# Editing a minibinder against a Synergistales cupin protein

The target is a cupin domain-containing protein from Synergistales.

Target sequence: MTILKQSSEGVTRENMKGGSGKATFYYVPIPDDDGAITMASRIELEPSASIGFHEHSDDEEVYAIVSGKGVFTDGTTETEVNPGDILLTRKGMSHSLKNTGNSKLVFFAVIAKK

Starting binder: QNANLYNYLTPEDRREFMRLMRRLRELEERLKEAGGSSPELKRELAEVKRRLQRLMNRAIRNMLRSGSSSKPKPSSSGADDMAYFIQNYVI

The two are predicted to dock like this:
């Protein structure tokens, strides 16, 4: 059993993946091993901010929504997302996420190599 | 204050990081010349991306082990490259 503690300070980036506004990342120290999980982070999007539309050509990603609300798209369908939703992007698919609320949109992102 | 993870790499890992970033940018250029449609170049890019992510994860662990202190550092091409990698390849 391994417990991974996220960083206490966030790293703020603007316009991630060609999106808009600010996203703050609280990174998790994934072990340097052959495991499939390669990245995990708690992420906070400011109101109106977005992670821009991008492809996952060699991995899969989950966004787990913790609080706030937003719109998630795979390029053909836009769907409102709410706390408790799991947003799955399979290898070869693309996605984006936009905070459409008035508070921070908080989610966890986890990437698994494929 | 945004800590630059490059500063938490060992000297050996910094050298490997810089080598992999040079390769990453070369592959990006080759993919642009090929119109983005080369499966071989995409596989190489994925491999380089995975190696860079492992170095980033090592930097994160080193940062947390040091008690999260943030030290002023001169700017460097390695620090700029780490920011570029995060901006374009992480998430």
């Amino acid at each position: 059993m391994t417990i991974l503690k996220q960083s206490s300070e966030g790293v703020t980036r603007e316009n991630m993946k060609g999106g808009s506004g600010k996203a703050t990342f609280y990174y998790v120290p994934i072990p340097d091993d052959d495991g499939a999980i390669t990245m995990a982070s708690r992420i906070e999007l400011e109101p109106s901010a977005s992670i821009g539309f991008h492809e996952h050509s060699d991995d899969e990603e989950v966004y787990a929504i913790v609080s706030g609300k937003g719109v998630f798209t795979d390029g053909t369908t836009e769907t409102e997302v709410n706390p408790g939703d799991i947003l799955l992007t399979r290898k070869g698919m693309s996605h984006s996420l936009k905070n459409t609320g008035n508070s921070k949109l908080v989610f966890f992102a986890v990437i698994a190599k494929k | 204050q945004n800590a630059n993870l490059y500063n938490y790499l060992t000297p050996e890992d910094r050298r490997e990081f810089m080598r992999l970033m040079r390769r990453l940018r070369e592959l990006e250029e080759r993919l642009k010349e090929a119109g983005g449609s080369s499966p071989e170049l995409k596989r190489e890019l994925a491999e380089v991306k995975r190696r860079l992510q492992r170095l980033m994860n090592r930097a994160i662990r080193n940062m947390l082990r040091s008690g999260s202190s943030s030290k002023p550092k001169p700017s460097s091409s390695g620090a700029d490259d780490m920011a570029y990698f995060i901006q374009n390849y992480v998430i």

All structures and outcomes here are computed, and none has been tested experimentally.

## Mutant 1

With the starting binder as the reference, what do Gln53 to Ser and Arg54 to His do in helix 2?

Prediction: The mutant ranks far worse and cannot be placed reliably. In the reference, Gln53 rests against target Thr38 and Met39, and Arg54 forms a salt bridge with target Asp32. Shorter, largely neutral replacements may weaken both interactions.

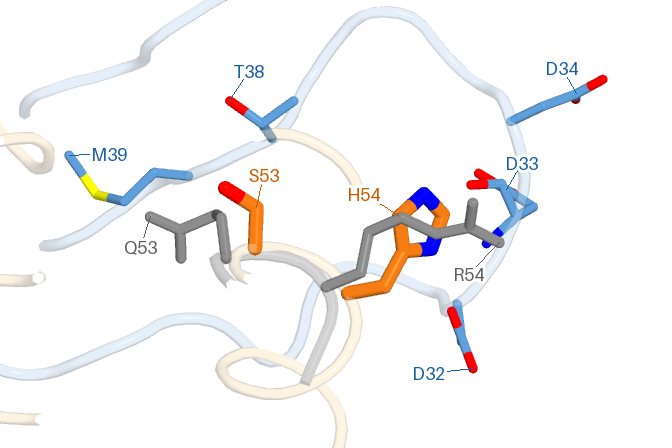
Gln53 to Ser and Arg54 to His near target Asp32, Thr38 and Met39, with old side chains gray, new ones orange and target residues blue. Only one of the repeated predictions is pictured each time, with dashes for its possible hydrogen bonds; the discussion ignores those that don't recur across predictions.

## Mutant 2

What follows from Arg58 to Tyr in helix 2?

Prediction: Predicted binding is reduced, and the binder's position becomes uncertain. Arg58 lies against target Asp32 and pairs with its charge, which neutral tyrosine cannot do.

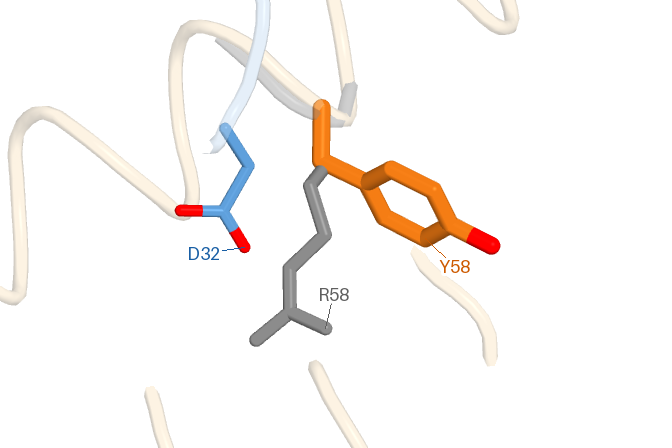
Arg58 to Tyr beside target Asp32.

## Mutant 3

How do Arg50 to Asn, Arg54 to Glu, Ile60 to Leu and Tyr89 to Phe fare together?

Prediction: They rank worse, with no dependable model of the complex. In the reference, Arg50 hydrogen-bonds to the target's Asp58 backbone, Ile60 covers its Tyr27 and Pro29, and Tyr89 grazes its Lys17. Charge reversal at position 54, facing target Asp32, is a plausible but unisolated cause.

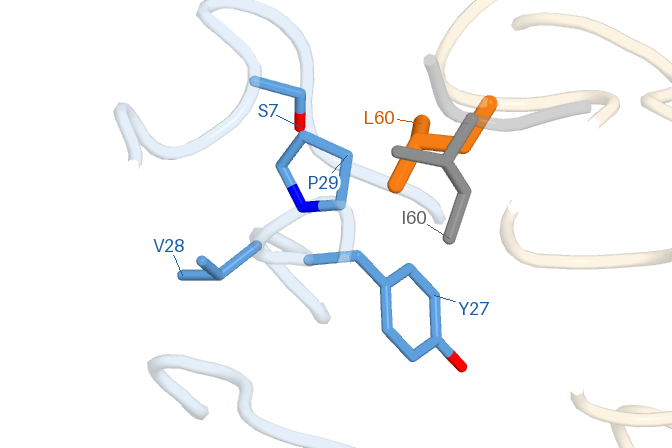
Ile60 to Leu near target Tyr27 and Pro29.

## Mutant 4

What is the effect of Ala46 to Ile, Lys49 to Thr, Arg58 to His and Gln87 to Met?

Prediction: Predicted affinity is lower, and no clear binding arrangement emerges. The edits enlarge a residue touching target Asp58, remove the charges paired with target Asp58 and Asp32, and replace an amide that hydrogen-bonds along target Arg13 to Asn15. Any could contribute.

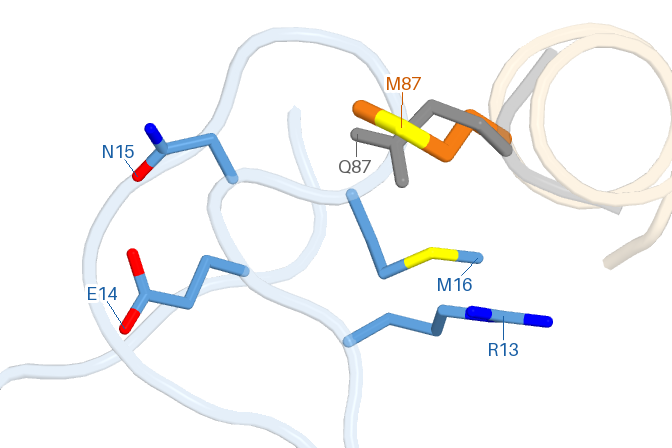
Gln87 to Met beside target Arg13, Glu14, Asn15 and Met16.

## Mutant 5

What does Leu64 to Glu do in helix 2?

Prediction: The modelled interface improves, and this mutant becomes the reference. Leucine touches target Ser7 and Pro29. Glutamate keeps the Ser7 contact and hydrogen-bonds to the target's Ser8 backbone, suggesting that this loop suits a polar partner.

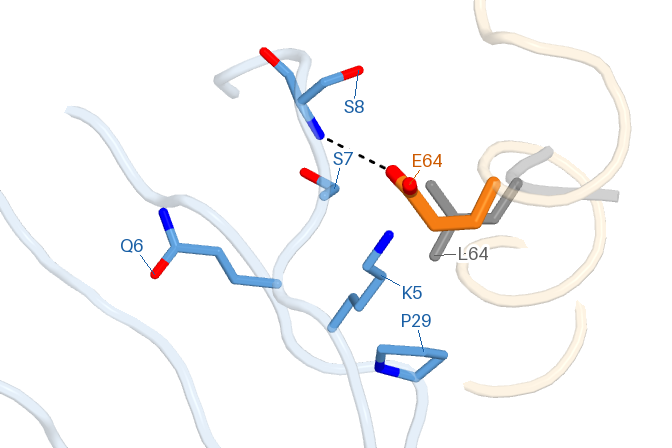
Leu64 to Glu near target Ser7, Ser8 and Pro29.

## Mutant 6

How does the binder respond to Met56 to Glu and Arg58 to Lys in helix 2?

Prediction: It ranks worse. Methionine lies against target Tyr27, whereas glutamate only brushes it. Lys58 keeps the positive charge yet loses arginine's hold on target Asp32, so charge alone seems insufficient. Binder Arg54 also loses a salt bridge to target Asp34.

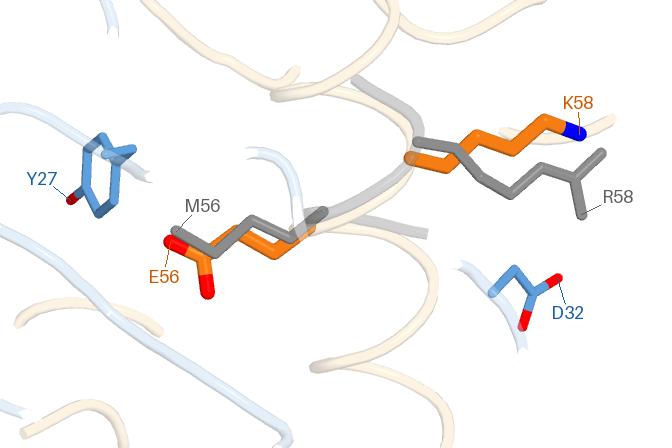
Met56 to Glu and Arg58 to Lys with target Tyr27 and Asp32.

## Mutant 7

What comes of Asn2 to Gln, near the N-terminus, with Arg54 to His?

Prediction: Predicted binding is reduced. Gln2 preserves the hydrogen bond to the target's Thr12 backbone and also touches its Val11. His54 trades salt bridges with target Asp32 and Asp34 for hydrogen bonds to Asp32 and the Asp33 backbone, probably a poor exchange on an acidic loop.

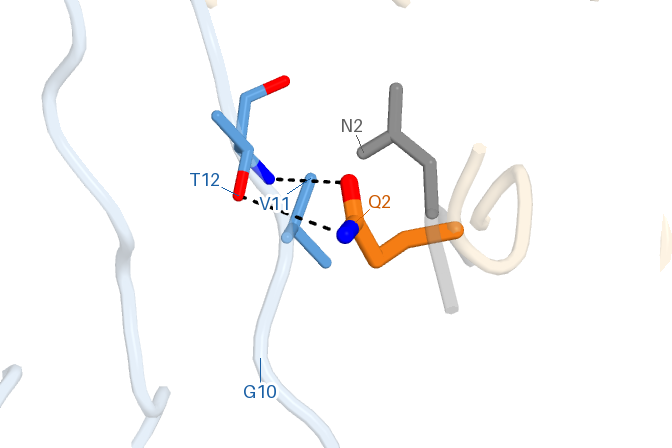
Asn2 to Gln beside target Gly10, Val11 and Thr12.

## Mutant 8

What happens with Asn4 to Asp, Arg50 to Tyr, Ser70 to Lys and Gln87 to Glu?

Prediction: The mutant ranks better and is the new reference. Tyr50 retains arginine's contacts with the target's Asp58 backbone and Lys113, and adds packing against its Thr38 and Asp58. A neutral ring may sit more comfortably beside lysine.

In helix 3, Glu87 gives up glutamine's hydrogen bonds but rests on target Arg13 and Met16 and bonds backbone to backbone with Lys17. Binder loop positions 4 and 70 make no lasting contact, before or after. No single edit can take the credit.

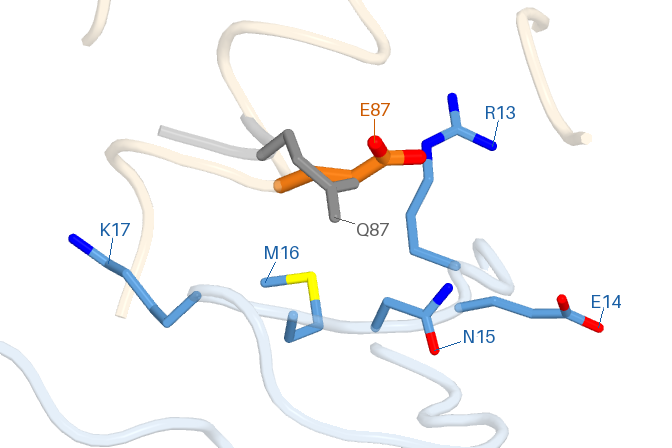
Gln87 to Glu beside target Arg13, Met16 and Lys17.

## Mutant 9

Where do Asn2 to Leu and Arg54 to Met leave the binder?

Prediction: The modelled interface deteriorates sharply. Position 2 shifts from faint contact with target Gly10 to Thr12 to faint contact with Glu9. Met54 touches target Asp32 and Thr38 but cannot reproduce arginine's salt bridges, the likelier problem. Binder Lys49 also loses its pairing with target Asp59.

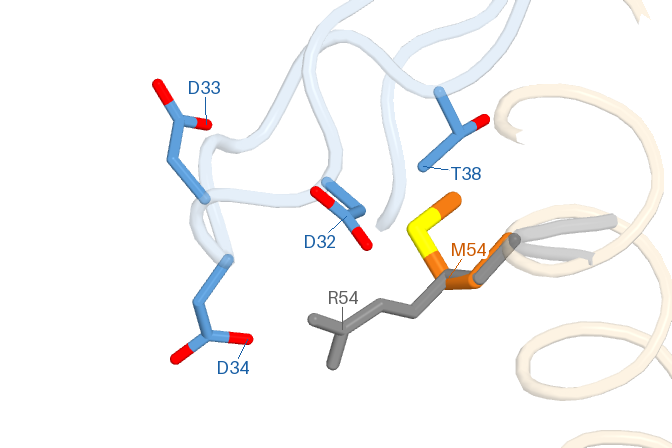
Arg54 to Met near target Asp32, Asp34 and Thr38.

## Mutant 10

What do Asn2 to Ser and Ile86 to Gln do together?

Prediction: Predicted affinity is higher, and both edits enter the reference. Ser2 turns a glancing contact into a hydrogen bond with the target's Thr12 backbone. In helix 3, Ile86 leans on target Arg13 and Met16, while glutamine hydrogen-bonds to Arg13 and Tyr27. Either polar gain may be responsible.

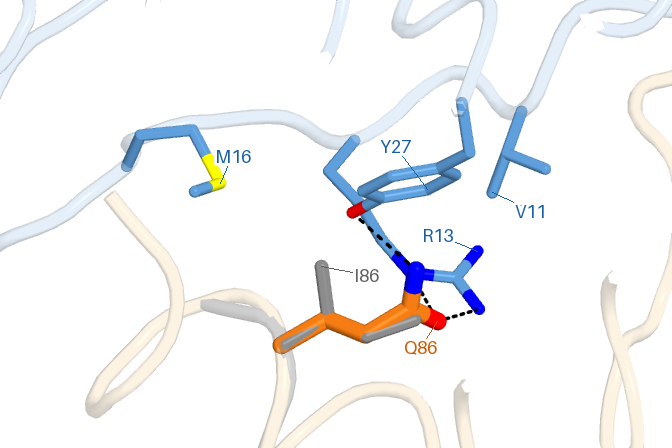
Ile86 to Gln among target Arg13, Met16 and Tyr27.

## Mutant 11

What is the result of Pro72 to Ser in the loop after helix 2?

Prediction: Predicted binding is essentially unchanged, and the reference keeps proline. Neither residue engages the target persistently.

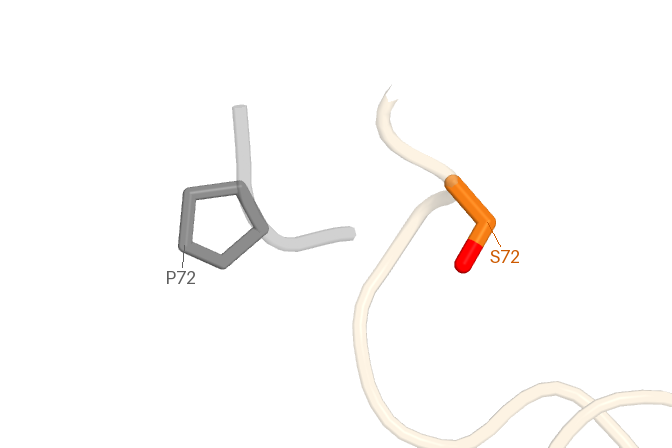
Pro72 to Ser, with the old binder overlaid on the new pose and no target residue near enough to draw.

## Mutant 12

How do Asn57 to Ile, Arg58 to Phe, Glu87 to Pro and Ile91 to Leu perform?

Prediction: They rank far worse, leaving the binder's placement unresolved. Isoleucine lacks the amide suited to Asn57's bond with the target's Thr38 backbone, and phenylalanine removes a charge near target Asp32. Proline may distort helix 3 where it meets target Lys17. Leucine reshapes the C-terminal residue, which nestles among target Phe25, Ile43, Ile51, Tyr63 and Phe107. These effects cannot be separated.

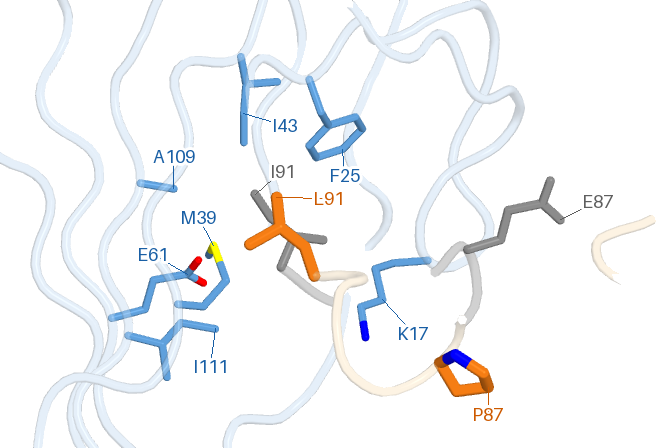
Ile91 to Leu and Glu87 to Pro with target Lys17, Phe25, Ile43 and Glu61.

## Mutant 13

What follows from Arg14 to Lys in helix 1 and Ile91 to Thr?

Prediction: The mutant ranks about level, so the reference stays. Position 14 has no stable target contact either way. Thr91 keeps contact with target Phe25 and Ile51 and the backbone bond to His54. It loses other packing but gains hydrogen bonds to target Glu61 and Tyr63, which may compensate.

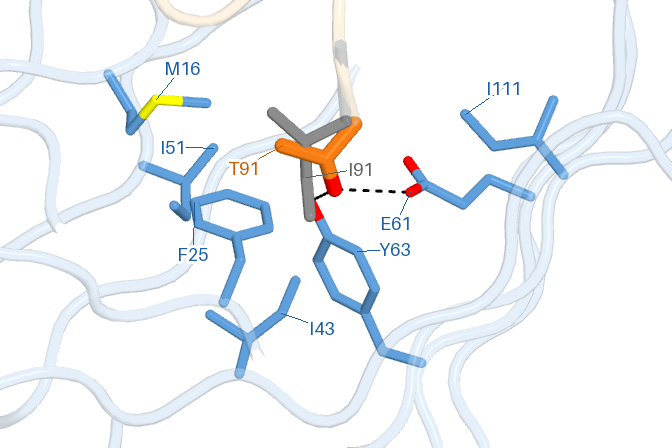
Ile91 to Thr among target Phe25, Ile51, Glu61 and Tyr63.

## Mutant 14

What do Ala46 to Gln, Ile60 to Val, Ala83 to Leu and Val90 to Leu do?

Prediction: Predicted affinity is much lower. Gln46 still meets target Asp58, Val60 target Tyr27 and Pro29, and Leu83 target Arg13, so their contacts explain little. Leu90 only skims target Tyr27, which valine sits against, and binder Tyr50 loses packing and a hydrogen bond with target Asp58. Altered side-chain sizes may disturb the fit.

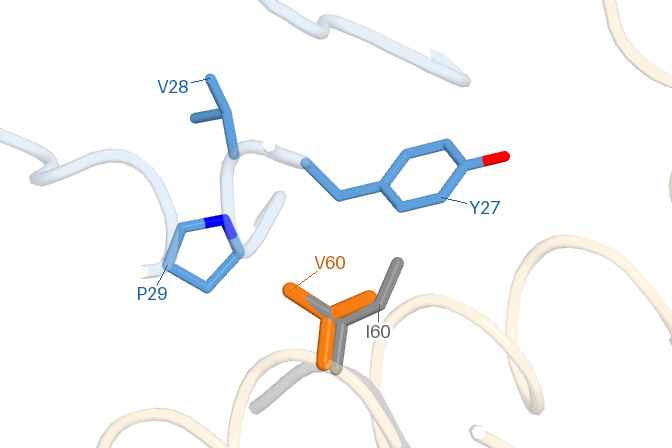
Ile60 to Val beside target Tyr27, Val28 and Pro29.

## Mutant 15

What does Ser68 to Gly do in the loop after helix 2?

Prediction: The modelled interface holds about steady, and the edit is not retained. Serine's hydrogen bond to target Glu9 disappears, leaving only a light touch, so that bond appears dispensable.

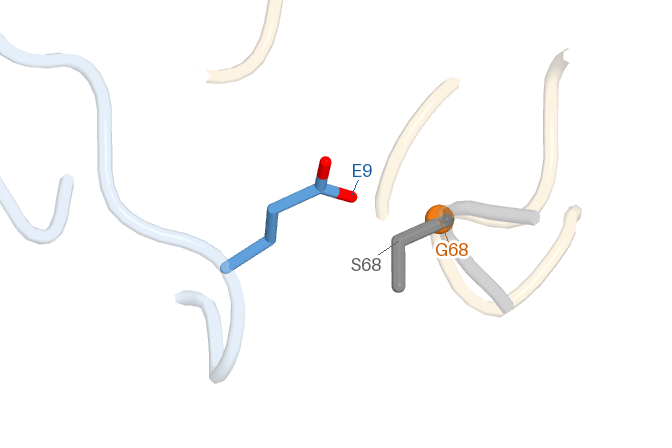
Ser68 to Gly beside target Glu9.

## Mutant 16

How do Arg54 to Gln and Gln86 to Asn compare with the reference?

Prediction: They rank worse. Gln54 loses the salt bridges to target Asp32 and Asp34 and scarcely reaches that loop. The shorter Asn86 keeps the hydrogen bond to target Tyr27 but loses the one to Arg13. Both losses may matter.

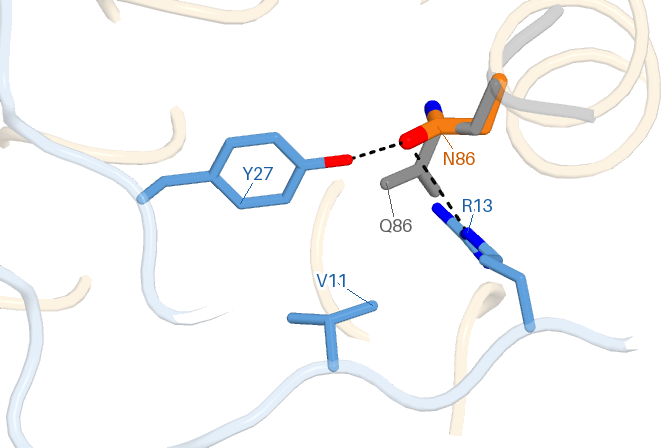
Gln86 to Asn near target Val11, Arg13 and Tyr27.

## What the predictions favor

The best design is mutant 10, which ranks far better than the start and has a confidently modelled interface. It carries Asn2 to Ser, Asn4 to Asp, Arg50 to Tyr, Leu64 to Glu, Ser70 to Lys, Ile86 to Gln and Gln87 to Glu.

Final binder: QSADLYNYLTPEDRREFMRLMRRLRELEERLKEAGGSSPELKRELAEVKYRLQRLMNRAIRNMERSGSSKKPKPSSSGADDMAYFQENYVI

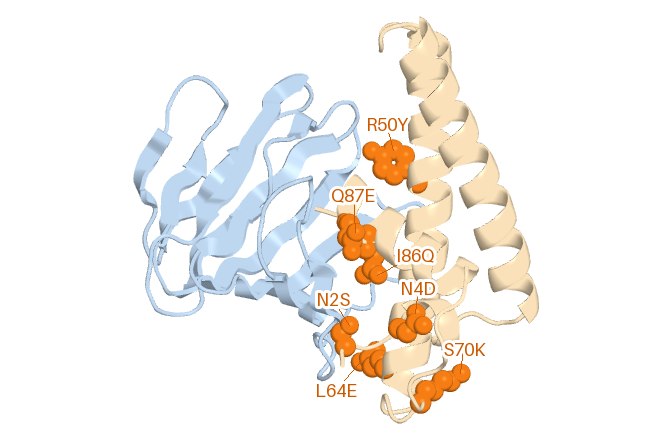
The final complex, with the target pale blue, the binder pale orange and side chains that differ from the start as orange spheres.

The predictions favor arginine at binder positions 54 and 58, facing the target's acidic loop around Asp32. Every mutant replacing either ranks worse, although only Arg58 to Tyr is isolated, and Arg58's contact is faint in the final model. Binder Lys49 and Tyr50 provide a positive charge and a neutral ring near target Asp58, while Asn57 and Arg61 hydrogen-bond to the target's backbone.

Target Tyr27 and Pro29 appear to suit nonpolar packing from binder Met56, Ile60 and Val90. Polar residues are favored at Ser2, Gln86 and Glu87, and most directly at Glu64, though its Ser8 bond is absent from the final model. The target's pocket around Phe25 and Tyr63 accepts isoleucine or threonine at binder position 91, and positions 14, 68 and 72 tolerate the edits tried.

The predictions argue against removing or reversing positive charge beside the acidic loop. More tentatively, they disfavor proline at position 87 and resizing several close-fitting side chains at once.